Scientist: What catches my eye on this target, a bacterial nucleotidyltransferase, is a tryptophan in one of its helices, right beside a tyrosine. How does a small helical binder deal with that pair, and with the charged residues nearby? Here are the two chains.

Target: MDQESVRDIVRRFARALRDRGIEPERMVLYGSQARGDATEASDIDVLVVSPGFAGKSYWERIDVLSEAIYAVYAPLEAVAMTPEEWRTNDSLLGDCIREGETVLEV

Starting binder: RGVFLFQRSVQEKPPKEAVKITKLAIKYLKENYDKKDIYYRITYAILMDLLQYVEKEAEAEEAAAQ

Predicted structure:
Amino acid sequence: MDQESVRDIVRRFARALRDRGIEPERMVLYGSQARGDATEASDIDVLVVSPGFAGKSYWERIDVLSEAIYAVYAPLEAVAMTPEEWRTNDSLLGDCIREGETVLEV
Amino acid sequence: RGVFLFQRSVQEKPPKEAVKITKLAIKYLKENYDKKDIYYRITYAILMDLLQYVEKEAEAEEAAAQ
Repeated sequence: MDQESVRDIVRRFARALRDRGIEPERMVLYGSQARGDATEASDIDVLVVSPGFAGKSYWERIDVLSEAIYAVYAPLEAVAMTPEEWRTNDSLLGDCIREGETVLEV
Repeated sequence: RGVFLFQRSVQEKPPKEAVKITKLAIKYLKENYDKKDIYYRITYAILMDLLQYVEKEAEAEEAAAQ
């Protein structure tokens, strides 16, 4: 999958999130797509940063992401954070994401 | 797509069972992938976050039953 197709998928995912009340403040492409070693079987790994996730539990966030992913016909994997969570993140997942590429920022 | 589907599957389980299957998934990952592999790094991080969450749910459920 080329970079143009990946960016189109990310734009469609952002629209699907907005349709469901989640306004993305930042979206970061990470994993194999960001490293340039993706294959046809590779997922598209995306962090979504939005204040809309505040007050949502782990499972509530999975539900919202799931709805948006299913609306987009693509192999997406997504993680949700609030801006504060992203700003203060020191987790292993955060390390992987910090190696990635911001593809949407307000 | 596999990790996301796994998360959905765990969501449907009682918390104690969710802990068990998440631990088994982590064990499988460690046994079958190189730690330098980007797939391993991302999947491990996601599974560890999930494990922490479902362990809290299992503890809360057990406390409520007492």

Colleague: The tryptophan is the target's Trp59, next to Tyr58. In the starting model, the binder's first helix reaches them with Gln7, Val10 and Gln11, and its third helix with Leu50, Tyr53 and Glu57. Keep in mind that the structures and the verdicts on binding are all computed; nothing here is measured.

Scientist: Start with Q11F. Binder Gln11, in the first helix, packs against the target's Trp59 and hydrogen-bonds to its Asp63. How would Q11F change the interaction?

Colleague: It would weaken it greatly, by prediction, so the working design stays as it is. The model finds no placement for Phe11 that it trusts, so there are no new contacts to read. A likely factor is that phenylalanine can stack on an aromatic ring but its side chain cannot hydrogen-bond to Asp63.

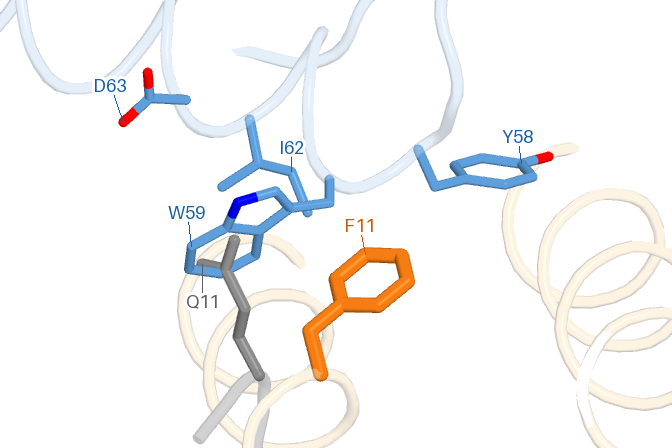
Close-up of Q11F with target residues Tyr58, Trp59, Ile62 and Asp63; the old side chain is gray, the new one orange and the target blue. Only one of the repeated predictions is pictured each time, with dashes for its possible hydrogen bonds; the text goes by what most predictions agree on, which may be fewer bonds.

Scientist: Next, F4Y, also in the first helix. Binder Phe4 packs on the target's Ser66, Ile69 and Tyr70, while its backbone hydrogen-bonds to Glu77. Is the mutation likely to be harmful to binding?

Colleague: Yes, the predictions call it strongly harmful, and the working design is unchanged. Again the modelled pose is too uncertain to give contacts for Tyr4. The mutation adds one polar hydroxyl to the ring, which may suit this partly greasy pocket poorly.

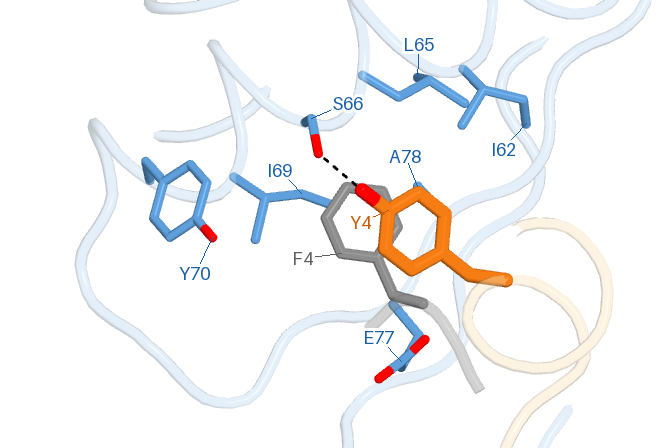
Close-up of F4Y with target residues Ile62, Leu65, Ser66, Ile69, Tyr70, Glu77 and Ala78.

Scientist: Now a triple, R1S + K30E + Q52S. Binder Arg1, at the start of the chain, makes backbone hydrogen bonds to the target's Asp43 and Glu77. Lys30 and Gln52, in the second and third helices, have no steady contact. I only have budget for variants that improve binding. Does this one qualify?

Colleague: It qualifies; predicted binding goes up, and all three mutations join the working design. Ser1 keeps both backbone hydrogen bonds, and Val3 gains one to Glu77. Glu30 and Ser52 still touch nothing steadily. The trial can't say which of the three deserves the credit.

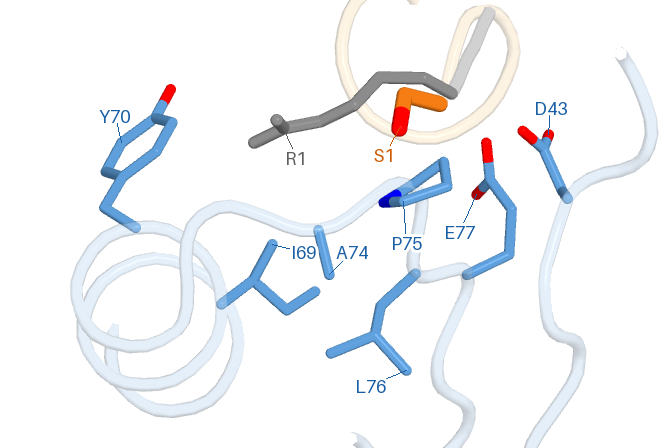
Close-up of R1S with target residues Asp43, Ile69, Tyr70, Ala74, Pro75, Leu76 and Glu77.

Scientist: Moving one residue along, how would G2R change the interaction? Binder Gly2 hydrogen-bonds to the target's Glu77 through its backbone.

Colleague: It is predicted to weaken it, so Gly2 stays. Arg2 makes only slight contact with Asp43 and Glu77, and the backbone hydrogen bond is gone. Its positive charge should suit two acids, so the likelier problem is fitting a long side chain where glycine has none.

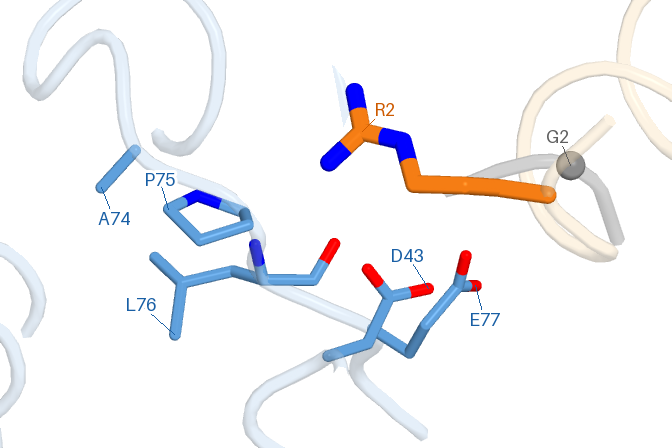
Close-up of G2R with target residues Asp43, Ala74, Pro75, Leu76 and Glu77.

Scientist: Over to the third helix, where binder Ala45 packs on the target's Leu92 and Leu93. Is A45S likely to be harmful?

Colleague: Yes, harmful by prediction, and Ala45 is kept. Ser45 does gain a hydrogen bond to the backbone of Leu93, and still packs on that residue, but it loses Leu92. Elsewhere, Gly2 loses its backbone bond to Glu77, Phe4 its contact with Leu65, and Ile46 its packing on Leu93. A polar hydroxyl is probably a poor trade beside two leucines.

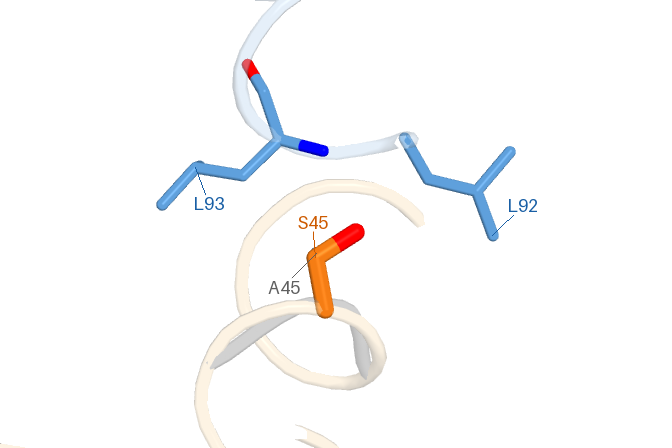
Close-up of A45S with target residues Leu92 and Leu93.

Scientist: What about S1R, which puts arginine back at the first position but leaves Glu30 and Ser52 in place? Ser1 holds Asp43 and Glu77 of the target through its backbone. Does it qualify as an improvement?

Colleague: It doesn't; predicted binding drops sharply, and Ser1 stays. Arg1 now hydrogen-bonds to the backbone of the target's Ala41 and packs on Asp43, but both of the old backbone bonds are lost. Phe4 picks up Glu77, while Ile38 loses Gly31 and Arg41 no longer sits near the target's Arg35. The new side-chain contacts probably don't repay the lost backbone bonds.

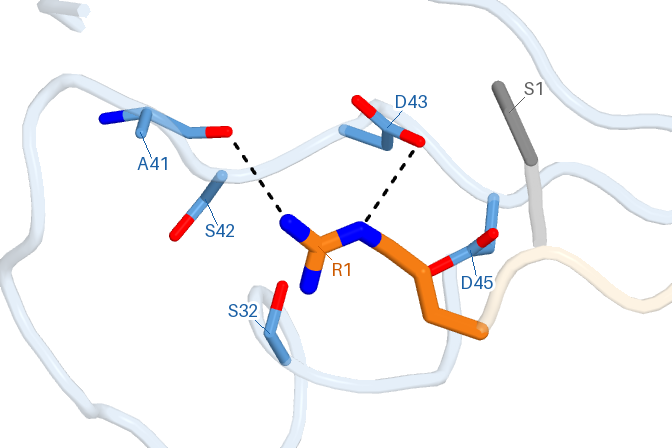
Close-up of S1R, with the old binder laid onto the new pose and target residues Ser32, Ala41, Ser42, Asp43 and Asp45.

Scientist: Here are three tyrosines at once on the first helix: F4Y + L5Y + R8Y. In the working design, Phe4 packs on the target's Leu65, Ser66 and Ile69 and has its backbone bond to Glu77. Leu5 grazes Tyr70. Arg8 forms a salt bridge with Asp63 and packs on Ser66. How would the trio change the interaction?

Colleague: It would weaken it a great deal, according to the predictions, and none of the three is adopted. Tyr4 packs on Ile69 and Glu77, Tyr5 has no steady contact, and Tyr8 packs on Ile62 and Ser66 with hydrogen bonds to Asp63 and Ser66. The backbone bonds from residues 2, 3 and 4 to Glu77 disappear, as does Gln11's bond to Asp63. Trading Arg8's positive charge for a neutral ring probably costs something beside an acid, but the trial doesn't separate the three.

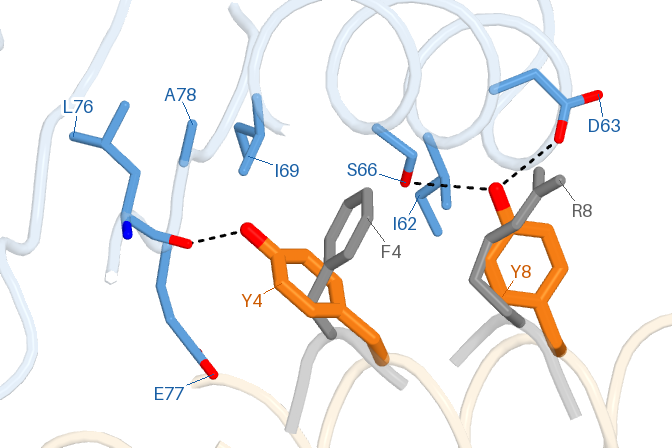
Close-up of F4Y and R8Y with target residues Ile62, Asp63, Ser66, Ile69, Leu76, Glu77 and Ala78.

Scientist: K13M + P14S sits in the loop after the first helix, and neither binder residue has a steady contact with the target. Is the pair likely to be harmful?

Colleague: Yes, it is predicted to be harmful, so Lys13 and Pro14 remain. Met13 and Ser14 don't touch the target either. Phe4 gains contact with Glu77, Ile38 loses Gly31, and Arg41 moves away from the target's Arg35. Those small shifts don't clearly explain the result.

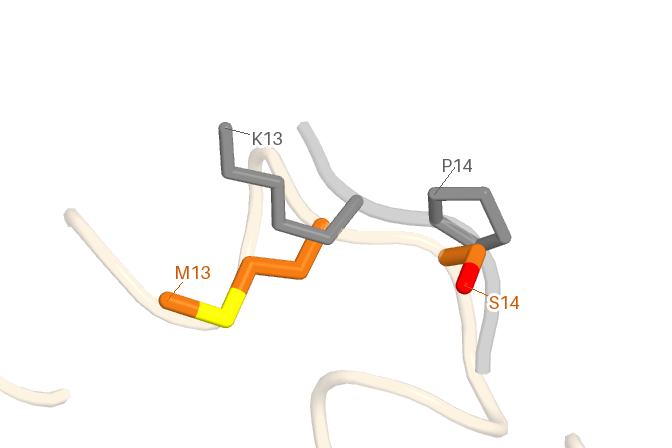
Close-up of K13M and P14S; no target residue is close enough to be drawn.

Scientist: Next is L5E + Y39D. Binder Leu5 only grazes the target's Tyr70, and Tyr39, in the third helix, has no steady contact. Would this pair earn a place in a budget reserved for improvements?

Colleague: It would; predicted binding goes up, and both mutations enter the working design. Glu5 still only grazes Tyr70, and Asp39 lies near the target's Asp45, a like charge that should help nothing by itself. The contacts leave the gain unexplained, and neither mutation can be credited alone.

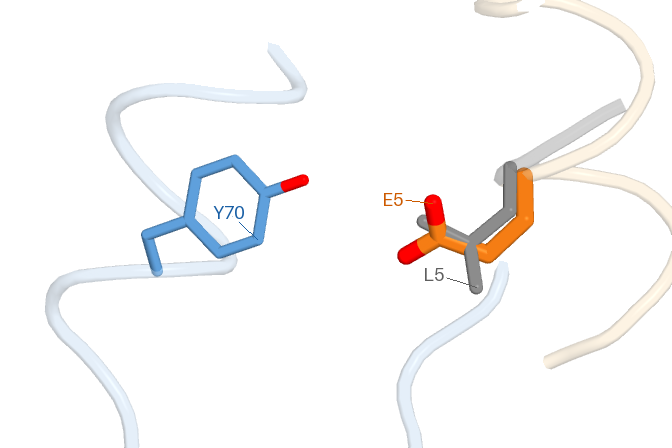
Close-up of L5E with target residue Tyr70.

Scientist: Back to the aromatic pair. Binder Tyr53, in the third helix, packs on both Tyr58 and Trp59 of the target. How would Y53V change the interaction?

Colleague: It would strengthen it, by prediction, and Val53 becomes part of the working design. Val53 packs on Tyr58 alone, so the gain comes despite a lost contact with Trp59. Perhaps a smaller side chain relieves some crowding there.

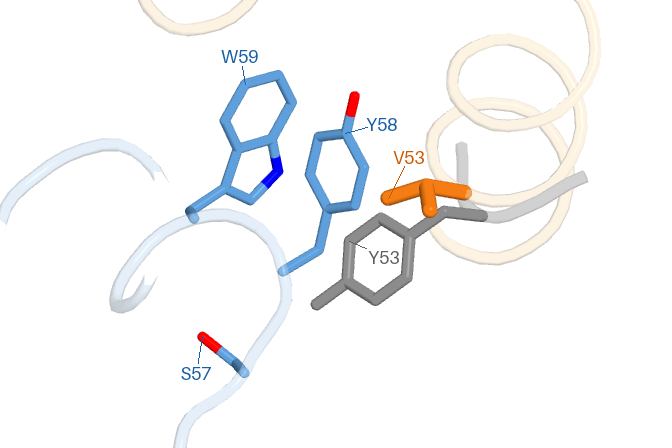
Close-up of Y53V with target residues Ser57, Tyr58 and Trp59.

Scientist: Then V10L + V53Y. Val10 packs on the target's Trp59 from the first helix, and Val53 packs on Tyr58. Is this combination likely to be harmful?

Colleague: Yes, likely harmful, the predictions say, and both valines stay. Leu10 hardly meets Trp59, while Tyr53 regains both aromatics and Phe4 adds Ile62. The larger residue at position 53 again goes with the weaker prediction, though Leu10 may share the blame.

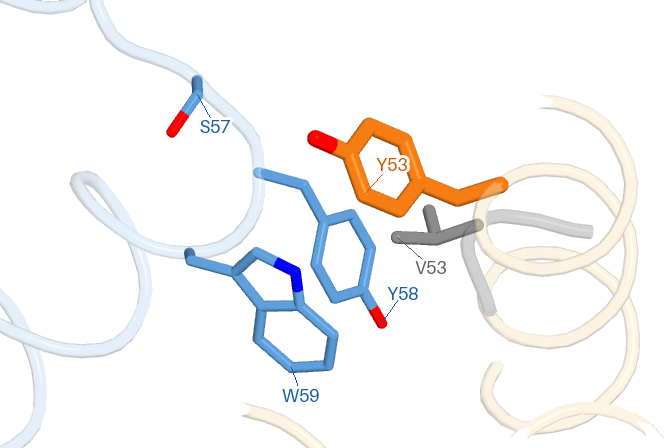
Close-up of V53Y with target residues Ser57, Tyr58 and Trp59.

Scientist: Binder Leu50 packs on the same Tyr58 and Trp59. Does L50F qualify as an improvement?

Colleague: It doesn't; predicted binding goes down, and Leu50 is retained. Phe50 packs on the same two residues. Farther off, Ser1 loses its backbone bond to Asp43 but gains a hydrogen bond to Glu77, while Val3 and Phe4 lose their backbone bonds to Glu77. The bulkier ring may nudge the binder out of its best seat.

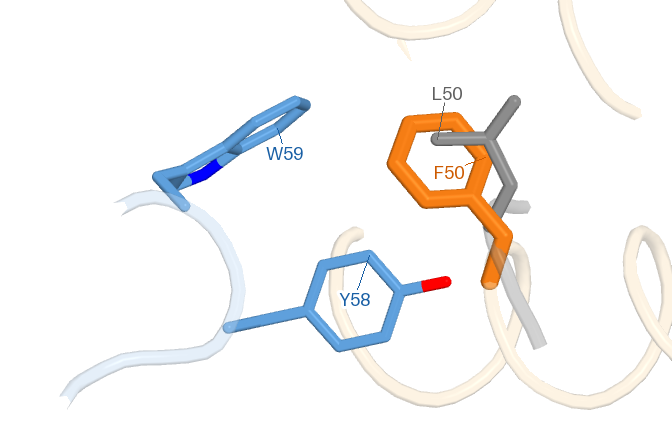
Close-up of L50F with target residues Tyr58 and Trp59.

Scientist: How would G2R + V53Y change things? Gly2 has its backbone bond to the target's Glu77, and Val53 its packing on Tyr58.

Colleague: The expected effect is weaker binding, so the working design keeps Gly2 and Val53. Arg2 grazes Glu77, and Tyr53 packs on Tyr58 and Trp59. Ser1 and Val3 gain contacts with Glu77, but backbone bonds from Ser1 to Asp43 and from Phe4 to Glu77 are lost, along with Gln11's bond to Asp63. Bulk at either position could be responsible.

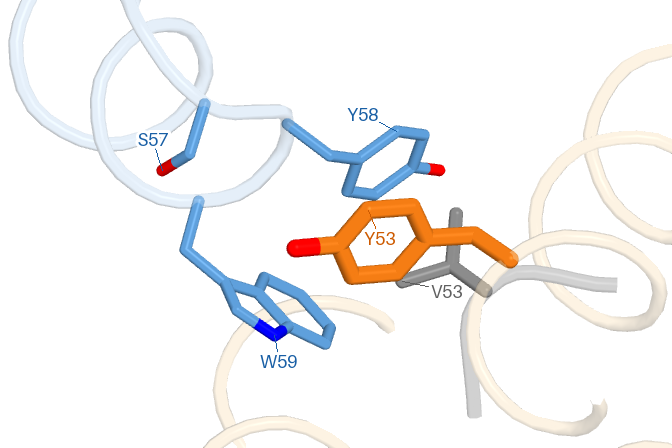
Close-up of V53Y with target residues Ser57, Tyr58 and Trp59.

Scientist: Consider V3I + K23E + L24E. Val3 hydrogen-bonds to the target's Glu77 through its backbone; Lys23 and Leu24, in the second helix, have no steady contact. Harmful?

Colleague: Yes, harmful by prediction, and all three are turned down. Ile3 packs on Glu77 but loses the backbone bond. Glu23 and Glu24 remain without contacts, and Arg8 gains a hydrogen bond to Ser66. Greasy packing on an acid is probably a poor substitute for a hydrogen bond, but the trial doesn't isolate Ile3.

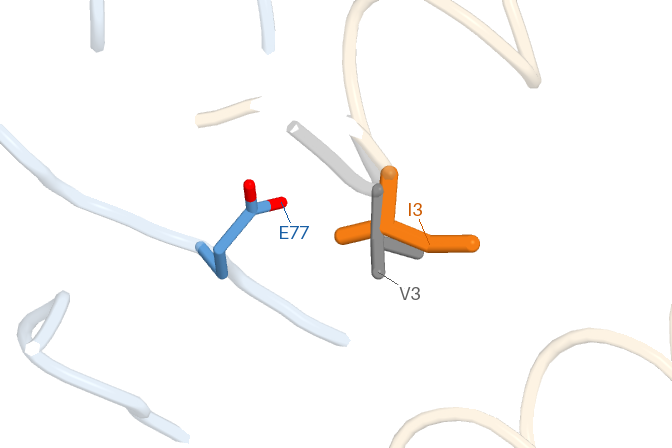
Close-up of V3I with target residue Glu77.

Scientist: Does E12S + L50F + A60K fit the improvements-only budget? Leu50 packs on the target's Tyr58 and Trp59, while Glu12 and Ala60, in the first and third helices, have no steady contact.

Colleague: It doesn't; predicted binding falls steeply, and the working design stands. Phe50 keeps both aromatics, and Ser12 and Lys60 touch nothing steadily. Phe4 gains Ile62 but loses its backbone bond to Glu77, Val10 loses Trp59, and Gln11 loses Asp63. L50F alone is already predicted to hurt; how much the other two add is unclear.

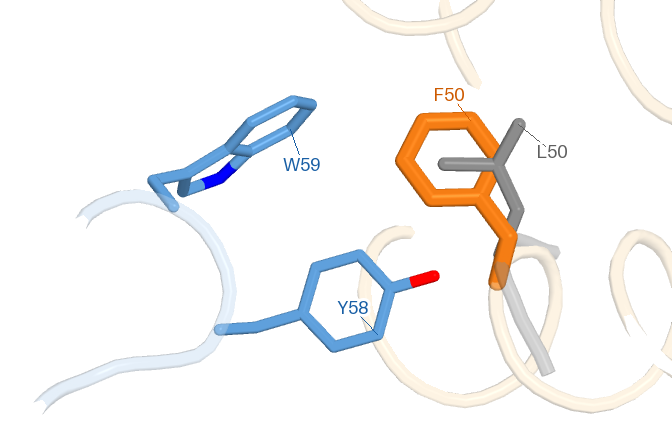
Close-up of L50F with target residues Tyr58 and Trp59.

Scientist: And K23E by itself? Lys23 has no steady contact with the target. How would it change the interaction?

Colleague: It likely wouldn't change it, by prediction, so Lys23 is left in place. Glu23 has no steady contact either, which fits a flat result.

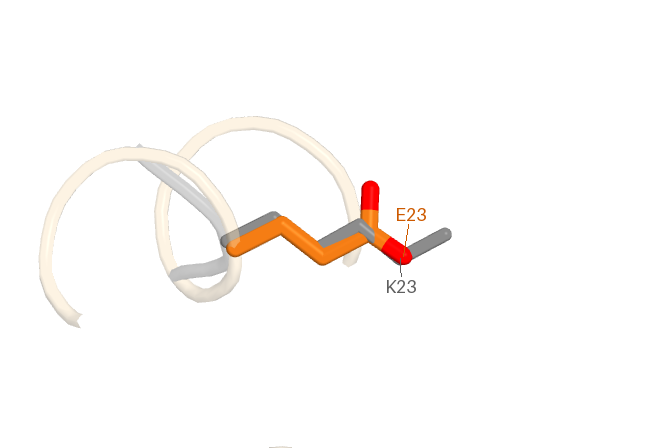
Close-up of K23E; no target residue is close enough to be drawn.

Scientist: Where does that leave the design?

Colleague: The best is the working design carrying R1S, K30E, Q52S, L5E, Y39D and Y53V. It is predicted to bind far better than the start.

Final binder: SGVFEFQRSVQEKPPKEAVKITKLAIKYLEENYDKKDIDYRITYAILMDLLSVVEKEAEAEEAAAQ

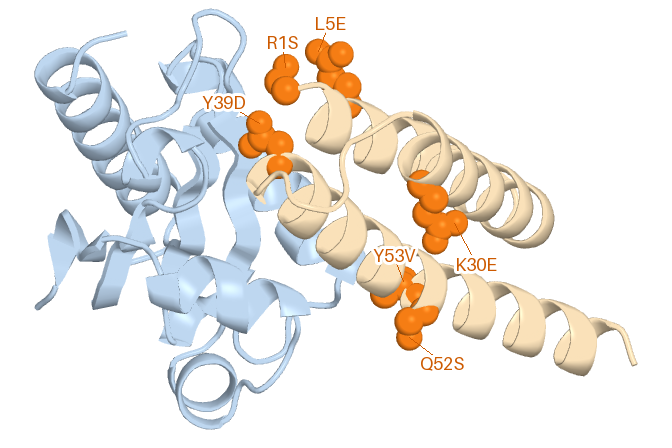
The whole final complex, with the target pale blue, the binder pale orange and the side chains that differ from the start as orange spheres.

Scientist: So what does this target want from a binder?

Colleague: The predictions favor a snug first turn. Ser1, Gly2, Val3 and Phe4 offer backbone hydrogen bonds to the target's Glu77, and Ser1 also to Asp43. Keep the first two small: arginine is predicted to hurt at position 2, and at position 1 once the rest of the design has changed. Phe4 should stay a plain aromatic over Ser66 and Ile69.

Around Trp59 and Tyr58, the predictions favor Val10, Leu50 and Val53 over the larger residues tried, though V10L was never tested alone. Gln11 is worth keeping because it both packs on Trp59 and hydrogen-bonds to Asp63.

On the third helix, Ala45 suits Leu92 and Leu93, and a polar serine there looks unfavorable. Ile38, Ile42 and Ile46 add greasy packing, and Arg41 pairs with Glu99; none of these four was varied.

Scientist: And away from the contacts?

Colleague: Don't assume freedom there. K23E is flat, but the loop pair K13M + P14S is predicted to hurt for no visible reason. More contact isn't always better either: Val53 touches less than Tyr53, yet the predictions prefer it.